# Reshaping an antibody against a HEPN domain protein

The target, a HEPN domain-containing protein from Pseudomonadota: MTPALEEAHRLLRLALRDQDTFDLLRPLPKASVAALGFHAQQAIEKALKAVCVRRSMEVRRTHDLAALAHALLEDGVALPVSVDEFRTLNPFAVEYRYDDEIASSMTREDLDGLLSPVLSWAKQQLES

The starting antibody Fv: VH: QVQLQQSAAELARPGASVKMSCKASGYTFTNFEIHWIKQRPGQGLEWIGYIDALNGEIEYNQKFRDKTTLTADKSSSTAYMQLSSLTSEDSAVYYCARLDLIEGELDYWGQGTLVTVSA VL: QAVVTQESALTTSPGETVTLTCRSSTGAVKKSHDMNWVQEKPDHLFTGLIGGTNNRVPGVPARFSGSLIGDKAALTITGAQTEDEAIYFCALVTMMYTVFGGGTKLTVL

Backbone model:
Amino acid sequence: MTPALEEAHRLLRLALRDQDTFDLLRPLPKASVAALGFHAQQAIEKALKAVCVRRSMEVRRTHDLAALAHALLEDGVALPVSVDEFRTLNPFAVEYRYDDEIASSMTREDLDGLLSPVLSWAKQQLES
Amino acid sequence: QVQLQQSAAELARPGASVKMSCKASGYTFTNFEIHWIKQRPGQGLEWIGYIDALNGEIEYNQKFRDKTTLTADKSSSTAYMQLSSLTSEDSAVYYCARLDLIEGELDYWGQGTLVTVSA
Amino acid sequence: QAVVTQESALTTSPGETVTLTCRSSTGAVKKSHDMNWVQEKPDHLFTGLIGGTNNRVPGVPARFSGSLIGDKAALTITGAQTEDEAIYFCALVTMMYTVFGGGTKLTVL
């Protein structure tokens, strides 16, 4: 396995760990959307990065999921959700840590609706 | 006002280890990566690695993986770099720099820590 | 891993426009790349100027701008000033590594 392929699989394992945390929290009524959003955003960011690394892309380091999504489209990769849908998760990357009043119109069902297909898609990308 | 304040110069013997610090102020430490950069006299810049202050993610330049240990302490807003098994090739100025992951900017740099390895 | 190449030296005069360039060995520099520009002044004083290829760091004078020109990243100083005499590094910041160019020494006479 090449160093790039090893790194891509490492990133995917870390993404799956964030998905596991999300899945543990999601059925709990007291788990905040901010906490769920953070883990969904982290999982998706790592999944997108894993695919970029798998493809040897020289994409910048960023928490901006829309930027990662655009880079993949530019490289000819079909995405499981739209760039605008990825963008809805950007607020959870930074700002929610200290103020959970921001970007909180999403429900936990909305978050899972993005997380599940993105992680499944990333697994398929790394297997081919 | 963002500042990265680095620890004082180090004088070390070959084979020793040094640990330097980079104390951040004027911003939320956990929102940014800290990158470490080496500059030898009359040489360009070599990237050593980074640490993500939020989640502890680390990457090393492979050249420095066996030489370097990066850590961060959230409670003191301080990043650390340890260099081990020092040789004369490790004599350099070492910088910490902050990367803004939204704008993609290595925007603020520390003043550098001089390491001198002398027999 | 990419090798990043810059002019070794350039000379300009106060008030003139000067452009520094930065080439990647792996191909054309694209909008999806993150080319940074950093200024080194005497006594190891480093200041970030541009990130994300064209995003000016807050507080950096408006005379500094970043762009893509052909296959290269570019730093343009519009109306150079004597205090702009410095070494300018570009850096390609990627998911797996960061690599610096060799630096361009800008002389303002």

The site centres on a target loop from Glu58 to Asp64. Helical residues including Phe38, Lys49 and Val53 lie nearby, as does another loop carrying Val94 and Glu95. Numbering is sequential along each chain and follows no antibody scheme. All structures and binding effects are predictions from modelled interfaces, not measurements.

## Heavy-chain N55R + L101G

Problem: Is this design predicted to bind better than the start?

Solution: Yes, far better, and it becomes the current lead. In CDR-H2, Asn55 only grazes target Gln42, whereas the longer Arg packs against Phe38 and hydrogen-bonds to Gln42, His63 and the Ala93 backbone. In CDR-H3, Gly101 gives up leucine's packing on target residues 61–63 but adds a backbone bond to His63, perhaps by letting the loops approach. Either swap could drive the gain.

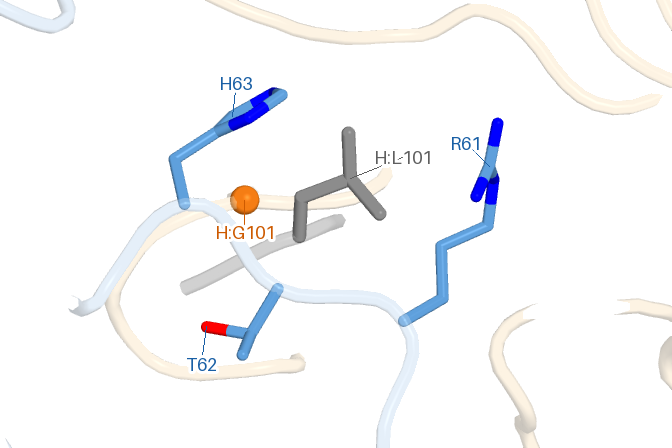
Heavy-chain L101G, old residue gray and new orange, beside target Arg61, Thr62 and His63 in blue. Throughout, dashed lines are the polar contacts of just the one model drawn; the text goes by what most predictions agree on, which may be fewer bonds.

## Heavy-chain E103K + G104R + light-chain D34K

Problem: Should these swaps weaken or strengthen association?

Solution: They are predicted to weaken it greatly, and no reliable bound structure emerges. All three positions lie near target Arg60, with which light-chain Asp34 forms a salt bridge. Surrounding an arginine with positive charges probably causes repulsion.

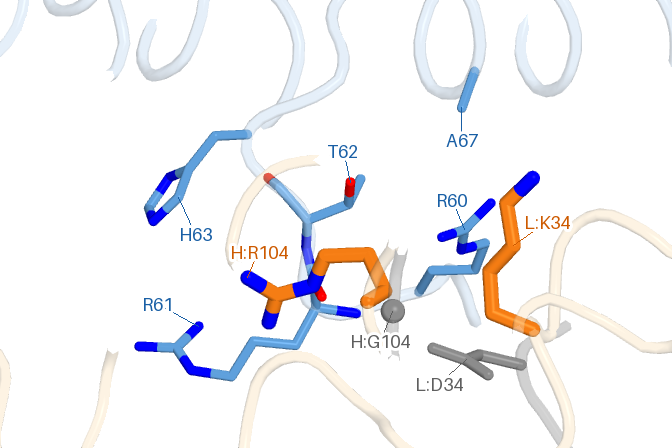
Heavy-chain G104R and light-chain D34K, laid onto the earlier pose near target Arg60 and Thr62.

## Heavy-chain G101R + light-chain H33L

Problem: Does this design enhance predicted binding?

Solution: No, it reduces it. Heavy-chain Arg101 packs on target His63 but loses the backbone bond to Thr62, and Arg55 turns from Gln42 and His63 toward Gln41 and Glu45. Light-chain Leu33 retains histidine's contact with target Glu58 and adds Val59. Crowding at 101 is a plausible cause.

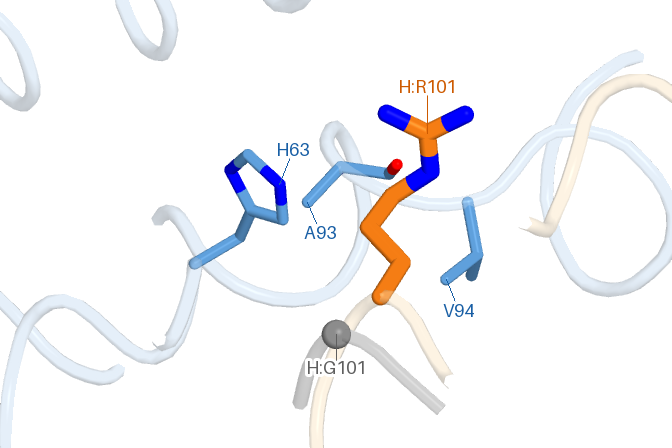
Heavy-chain G101R near target His63, Ala93 and Val94.

## Heavy-chain T30A + light-chain H33S

Problem: Would you expect these swaps to help engage the target?

Solution: Yes, they are predicted to help, and this becomes the current lead. Heavy-chain Ala30 in CDR-H1 drops a hydrogen bond to target Glu95, and light-chain Ser33 in CDR-L1 stops packing on Glu58. Their neighbours gain: heavy-chain Asn31 packs on Glu95 and light-chain Ser32 bonds to Glu74. Smaller residues may let the loops settle, though the contacts hardly explain the improvement.

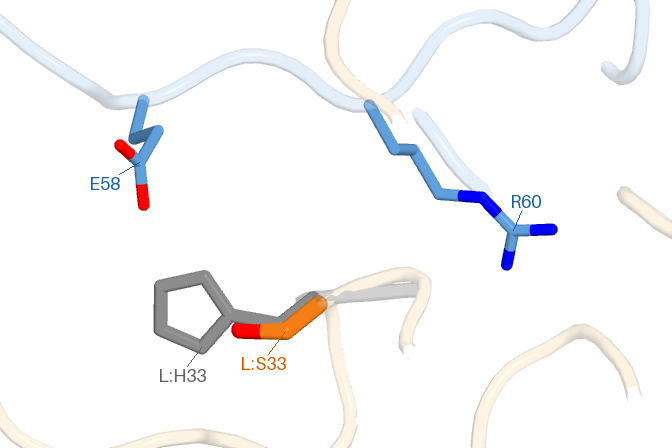
Light-chain H33S near target Glu58 and Arg60.

## Heavy-chain I102F + light-chain V93L + M95I

Problem: How does predicted binding shift, if at all?

Solution: It shifts upward, making this the current lead. Heavy-chain Ile102 packs on target His63 and Asp64; the broader Phe ring also reaches Asn90 and Val94, while its backbone bonds to Arg60 and Thr62. Heavy-chain Glu103 gains a salt bridge to Arg60. In CDR-L3, Ile95 trades methionine's Leu11 contact and Val59 backbone bond for packing on Val53 and Arg61, while position 93 remains peripheral. Better packing likely contributes, but no swap is isolated.

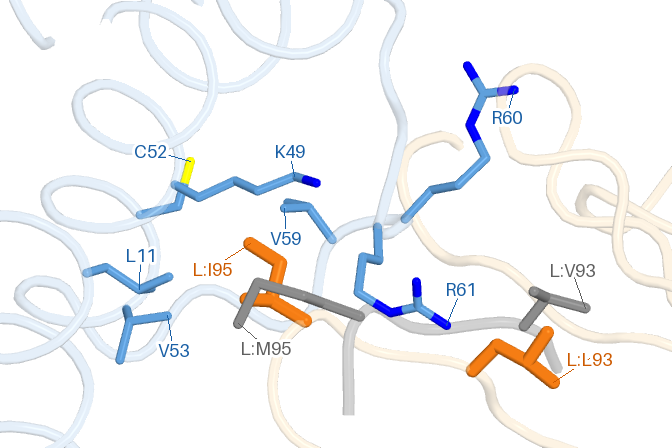
Light-chain M95I and V93L near target Lys49, Val53, Val59 and Arg61.

## Heavy-chain E33Q + R55E + light-chain T26E

Problem: Is this design a predicted downgrade from the current lead?

Solution: Yes, a large one. Neutral heavy-chain Gln33 forfeits the salt bridge to target Arg61, and Glu55 retains only packing on Gln42 from arginine's network. Light-chain Glu26 loses threonine's hydrogen bond to target Glu58 and brings a like charge near it. Each swap could be costly.

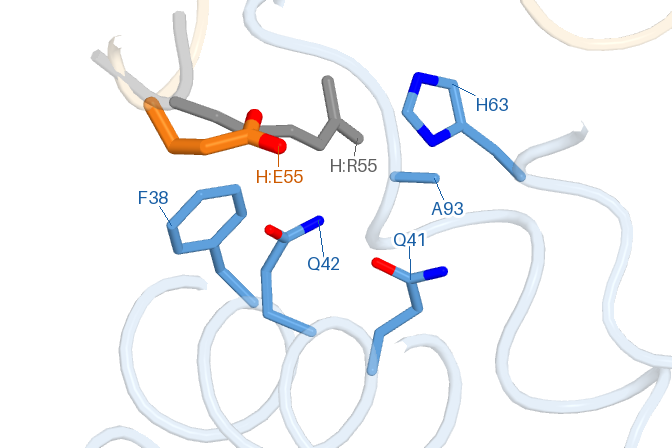
Heavy-chain R55E near target Phe38, Gln42, His63 and Ala93.

## Heavy-chain E59K + light-chain T26P + Y97R

Problem: Is this predicted to be the better binder?

Solution: No, it is comparable, so the current lead stays. Heavy-chain Lys59 loses a salt bridge to target Arg10 but removes an acid from beside Glu7. Light-chain Pro26 lets go of target Glu58, while Arg97 replaces tyrosine's hydrogen bond to it with a salt bridge. Gains and losses may cancel.

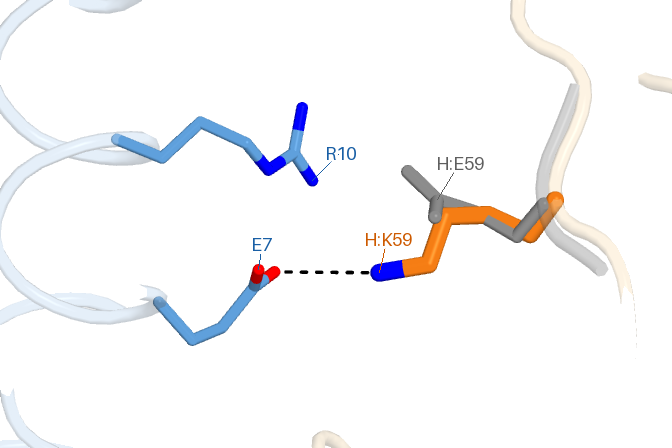
Heavy-chain E59K near target Glu7 and Arg10.

## Heavy-chain A30H + F102T + light-chain S33K

Problem: Should association weaken or strengthen here?

Solution: It is predicted to weaken. Heavy-chain His30 gains a hydrogen bond to target Glu95, but small Thr102 loses all the ring's packing, and Glu103 loses its bridge to Arg60. Light-chain Lys33 merely brushes that arginine. The lost packing is a likely cost.

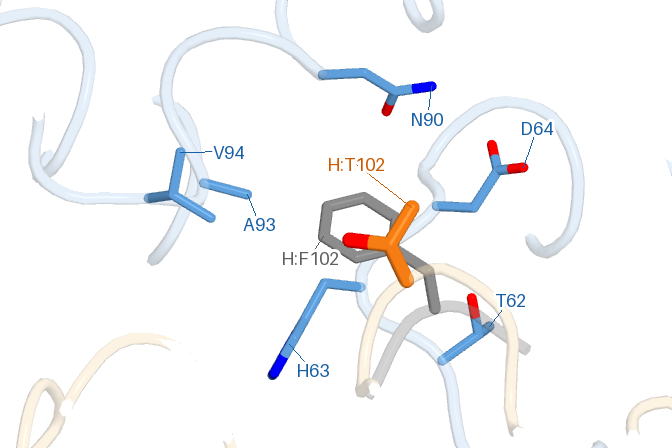
Heavy-chain F102T near target His63, Asp64, Asn90 and Val94.

## Heavy-chain R55N + F102Y

Problem: Do these swaps enhance predicted binding?

Solution: No, they reduce it. Heavy-chain Asn55 bonds to target Gln42 but cannot reach Phe38, His63 or Ala93. Tyr102 keeps His63 and Asp64 yet loses Asn90 and Val94. Its hydroxyl may fit poorly, although losing Arg55 could account for the decline alone.

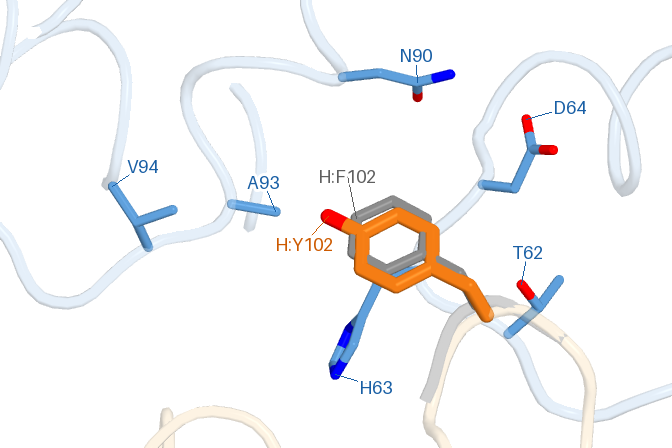
Heavy-chain F102Y near target His63, Asp64, Asn90 and Val94.

## Heavy-chain G104W + light-chain S32Y

Problem: Would you expect this pair to help engagement?

Solution: No, it should hinder it, according to the prediction. Heavy-chain Trp104 packs on target Arg60, Thr62 and Ala67, where glycine scarcely touches. Light-chain Tyr32 keeps serine's backbone bond to Arg60 and spreads over residues 57–59 and Ala71. However, heavy-chain Phe102 and Glu103 lose their backbone bonds to the target loop, suggesting that the added bulk displaces CDR-H3.

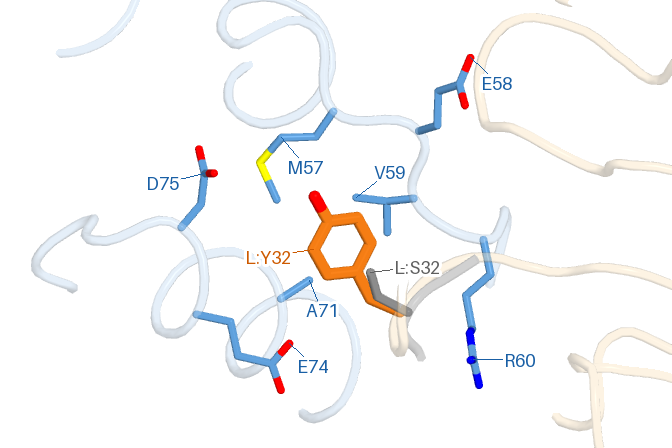
Light-chain S32Y near target Met57, Glu58, Val59, Arg60 and Ala71.

## Heavy-chain N31Y + light-chain L92H

Problem: Which way, if any, does predicted binding move?

Solution: Downward. Heavy-chain Tyr31 still packs on target Val94 and Glu95 but lacks asparagine's bond to the Glu95 backbone. Light-chain His92 bonds to Glu58, which leucine only skims. That gain apparently fails to offset the losses, which include the bridge from heavy-chain Glu33 to target Arg61.

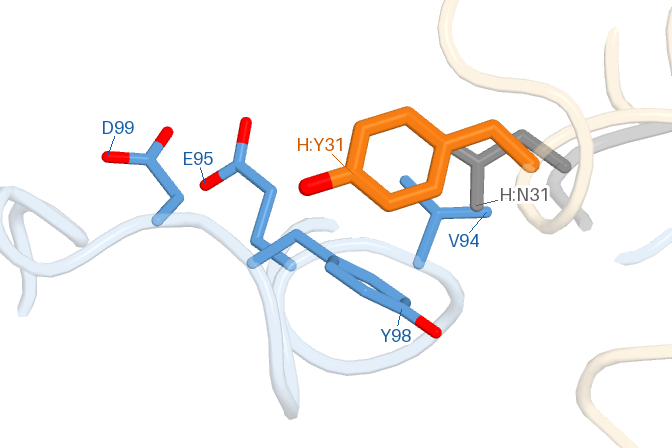
Heavy-chain N31Y near target Val94, Glu95 and Tyr98.

## Heavy-chain L54P + E59P + light-chain I95V

Problem: Should this design count as a downgrade?

Solution: Yes, a large predicted downgrade. Heavy-chain Pro54 gives up nearly all of leucine's packing on target Phe38, Val94 and Glu95, and Pro59 loses the Arg10 bridge. The prolines may also distort CDR-H2. Light-chain Val95 changes less, losing Arg61 packing and gaining a backbone bond to Val59.

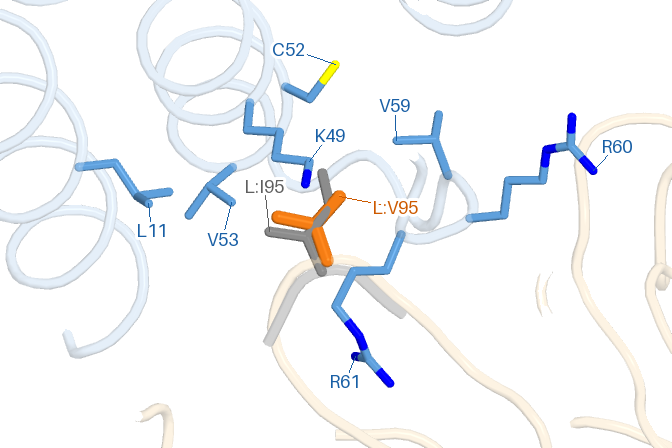
Light-chain I95V near target Lys49, Val53, Val59 and Arg61.

## Heavy-chain F102N + light-chain L93V

Problem: Is this design predicted to bind better?

Solution: No, far worse. Heavy-chain Asn102 keeps the backbone bonds to target Arg60 and Thr62 but none of the ring's packing, and Glu103 loses its Arg60 bridge. Light-chain Val93 gains contact with Arg61. As with Thr102, a small polar residue seems unable to fill the space.

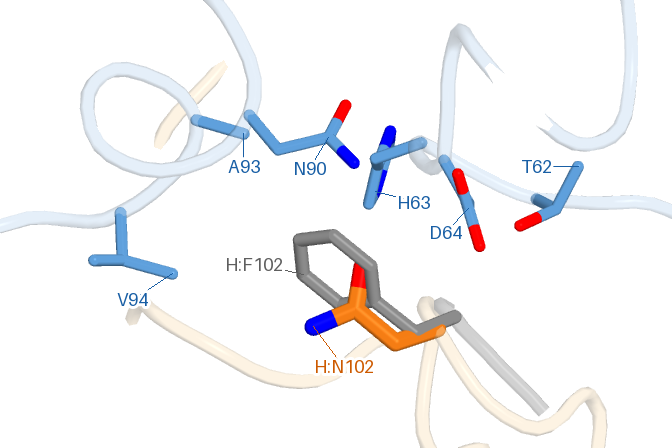
Heavy-chain F102N near target His63, Asp64, Asn90 and Val94.

## Heavy-chain D52N + L54M + light-chain L92F

Problem: Do these swaps weaken or strengthen predicted association?

Solution: They weaken it. Heavy-chain Met54 keeps leucine's partners, Asn52 stays at the fringe of target His63, and light-chain Phe92 adds packing on Glu58. But heavy-chain Arg55 again turns toward Gln41 and Glu45, abandoning its usual hydrogen bonds. Asp52's charge may help hold it in place.

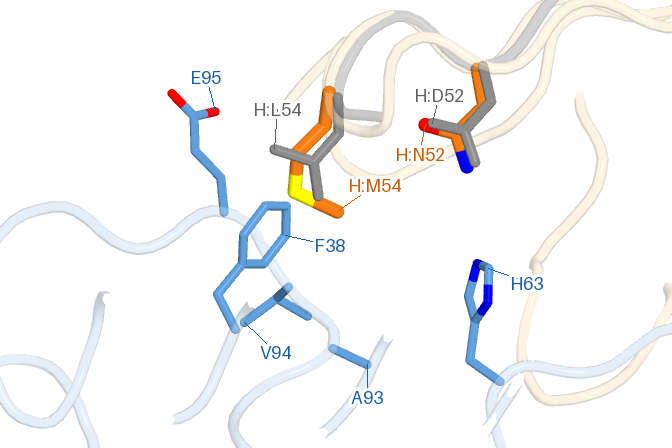
Heavy-chain L54M and D52N near target Phe38, His63, Val94 and Glu95.

## Heavy-chain A30I + light-chain D34E

Problem: Does this pair enhance predicted binding?

Solution: No, it is essentially unaltered, and the current lead stays. Heavy-chain Ile30 adds packing on target Glu95 as Leu54 loses it. The longer light-chain Glu34 forms a salt bridge to target Arg60 as heavy-chain Glu103 loses its own. Contacts seem to change hands without net gain.

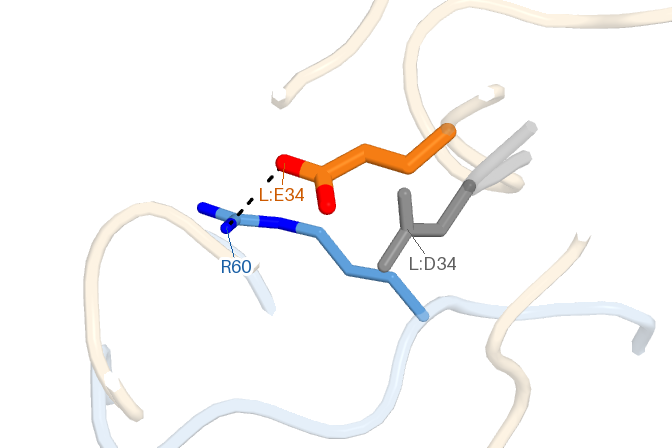
Light-chain D34E beside target Arg60.

## Heavy-chain T28L + L54M + light-chain S32V

Problem: Would you expect these swaps to help engagement?

Solution: No, predicted engagement seems unaffected. Heavy-chain Leu28 packs on target Tyr96 and Arg97, where threonine makes little contact. Light-chain Val32 keeps the Arg60 backbone bond and adds Ala71. Heavy-chain Met54 again matches leucine's contacts, suggesting that the previous Met54 design suffers from its other swaps.

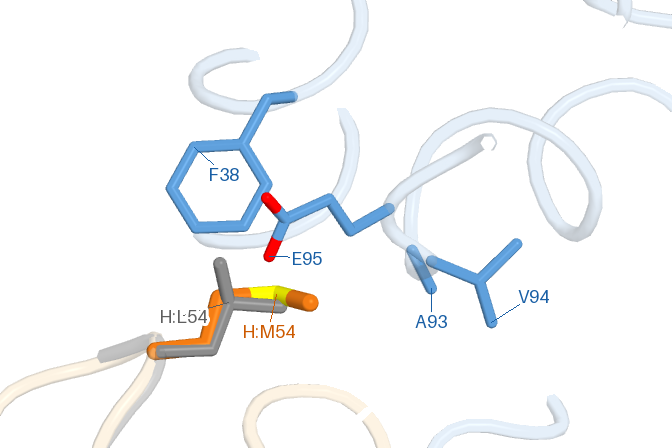
Heavy-chain L54M near target Phe38, Val94 and Glu95.

## The resulting design

The best design carries heavy-chain T30A + N55R + L101G + I102F and light-chain H33S + V93L + M95I. It is predicted to bind far better than the start, with a confidently modelled interface.

Its sequence: VH: QVQLQQSAAELARPGASVKMSCKASGYTFANFEIHWIKQRPGQGLEWIGYIDALRGEIEYNQKFRDKTTLTADKSSSTAYMQLSSLTSEDSAVYYCARLDGFEGELDYWGQGTLVTVSA VL: QAVVTQESALTTSPGETVTLTCRSSTGAVKKSSDMNWVQEKPDHLFTGLIGGTNNRVPGVPARFSGSLIGDKAALTITGAQTEDEAIYFCALLTIMYTVFGGGTKLTVL

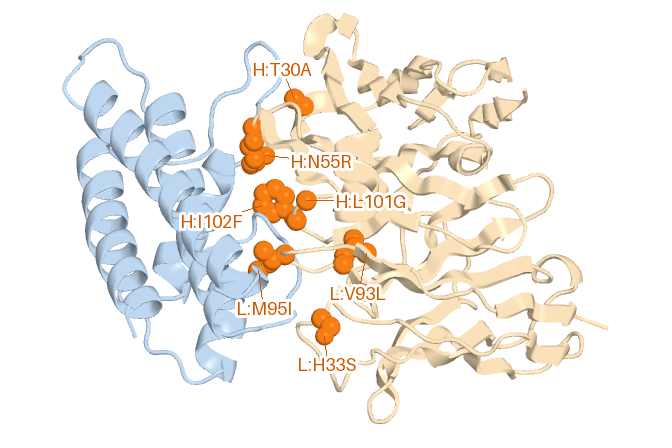
The final complex, with the target pale blue, the binder pale orange and changed side chains as orange spheres.

## What this target wants

The predictions favor close backbone pairing between CDR-H3 and target residues 60–63, with Gly at heavy-chain 101 and Phe at 102 reaching Asn90 and Val94. In CDR-H2, they favor Leu or Met at 54 against Phe38 and Arg at 55 bonding to Gln42, His63 and Ala93. Heavy-chain Asn31 holds the Glu95 backbone, and light-chain Ile95 provides nonpolar packing on Val53 and Val59.

Acids suit the target's basic residues: heavy-chain Glu33 for Arg61, Glu57 for Lys46, and Glu103, with light-chain Asp34 or Glu34 nearby, for Arg60. Target Glu58 accepts hydrogen bonds from light-chain Thr26 and Tyr97.

The predictions disfavor positive charge around Arg60, small polar residues at heavy-chain 102, prolines in CDR-H2, and bulk that disturbs CDR-H3 or Arg55, even when it adds contacts. Because every design combines swaps, these preferences for individual positions remain inferences.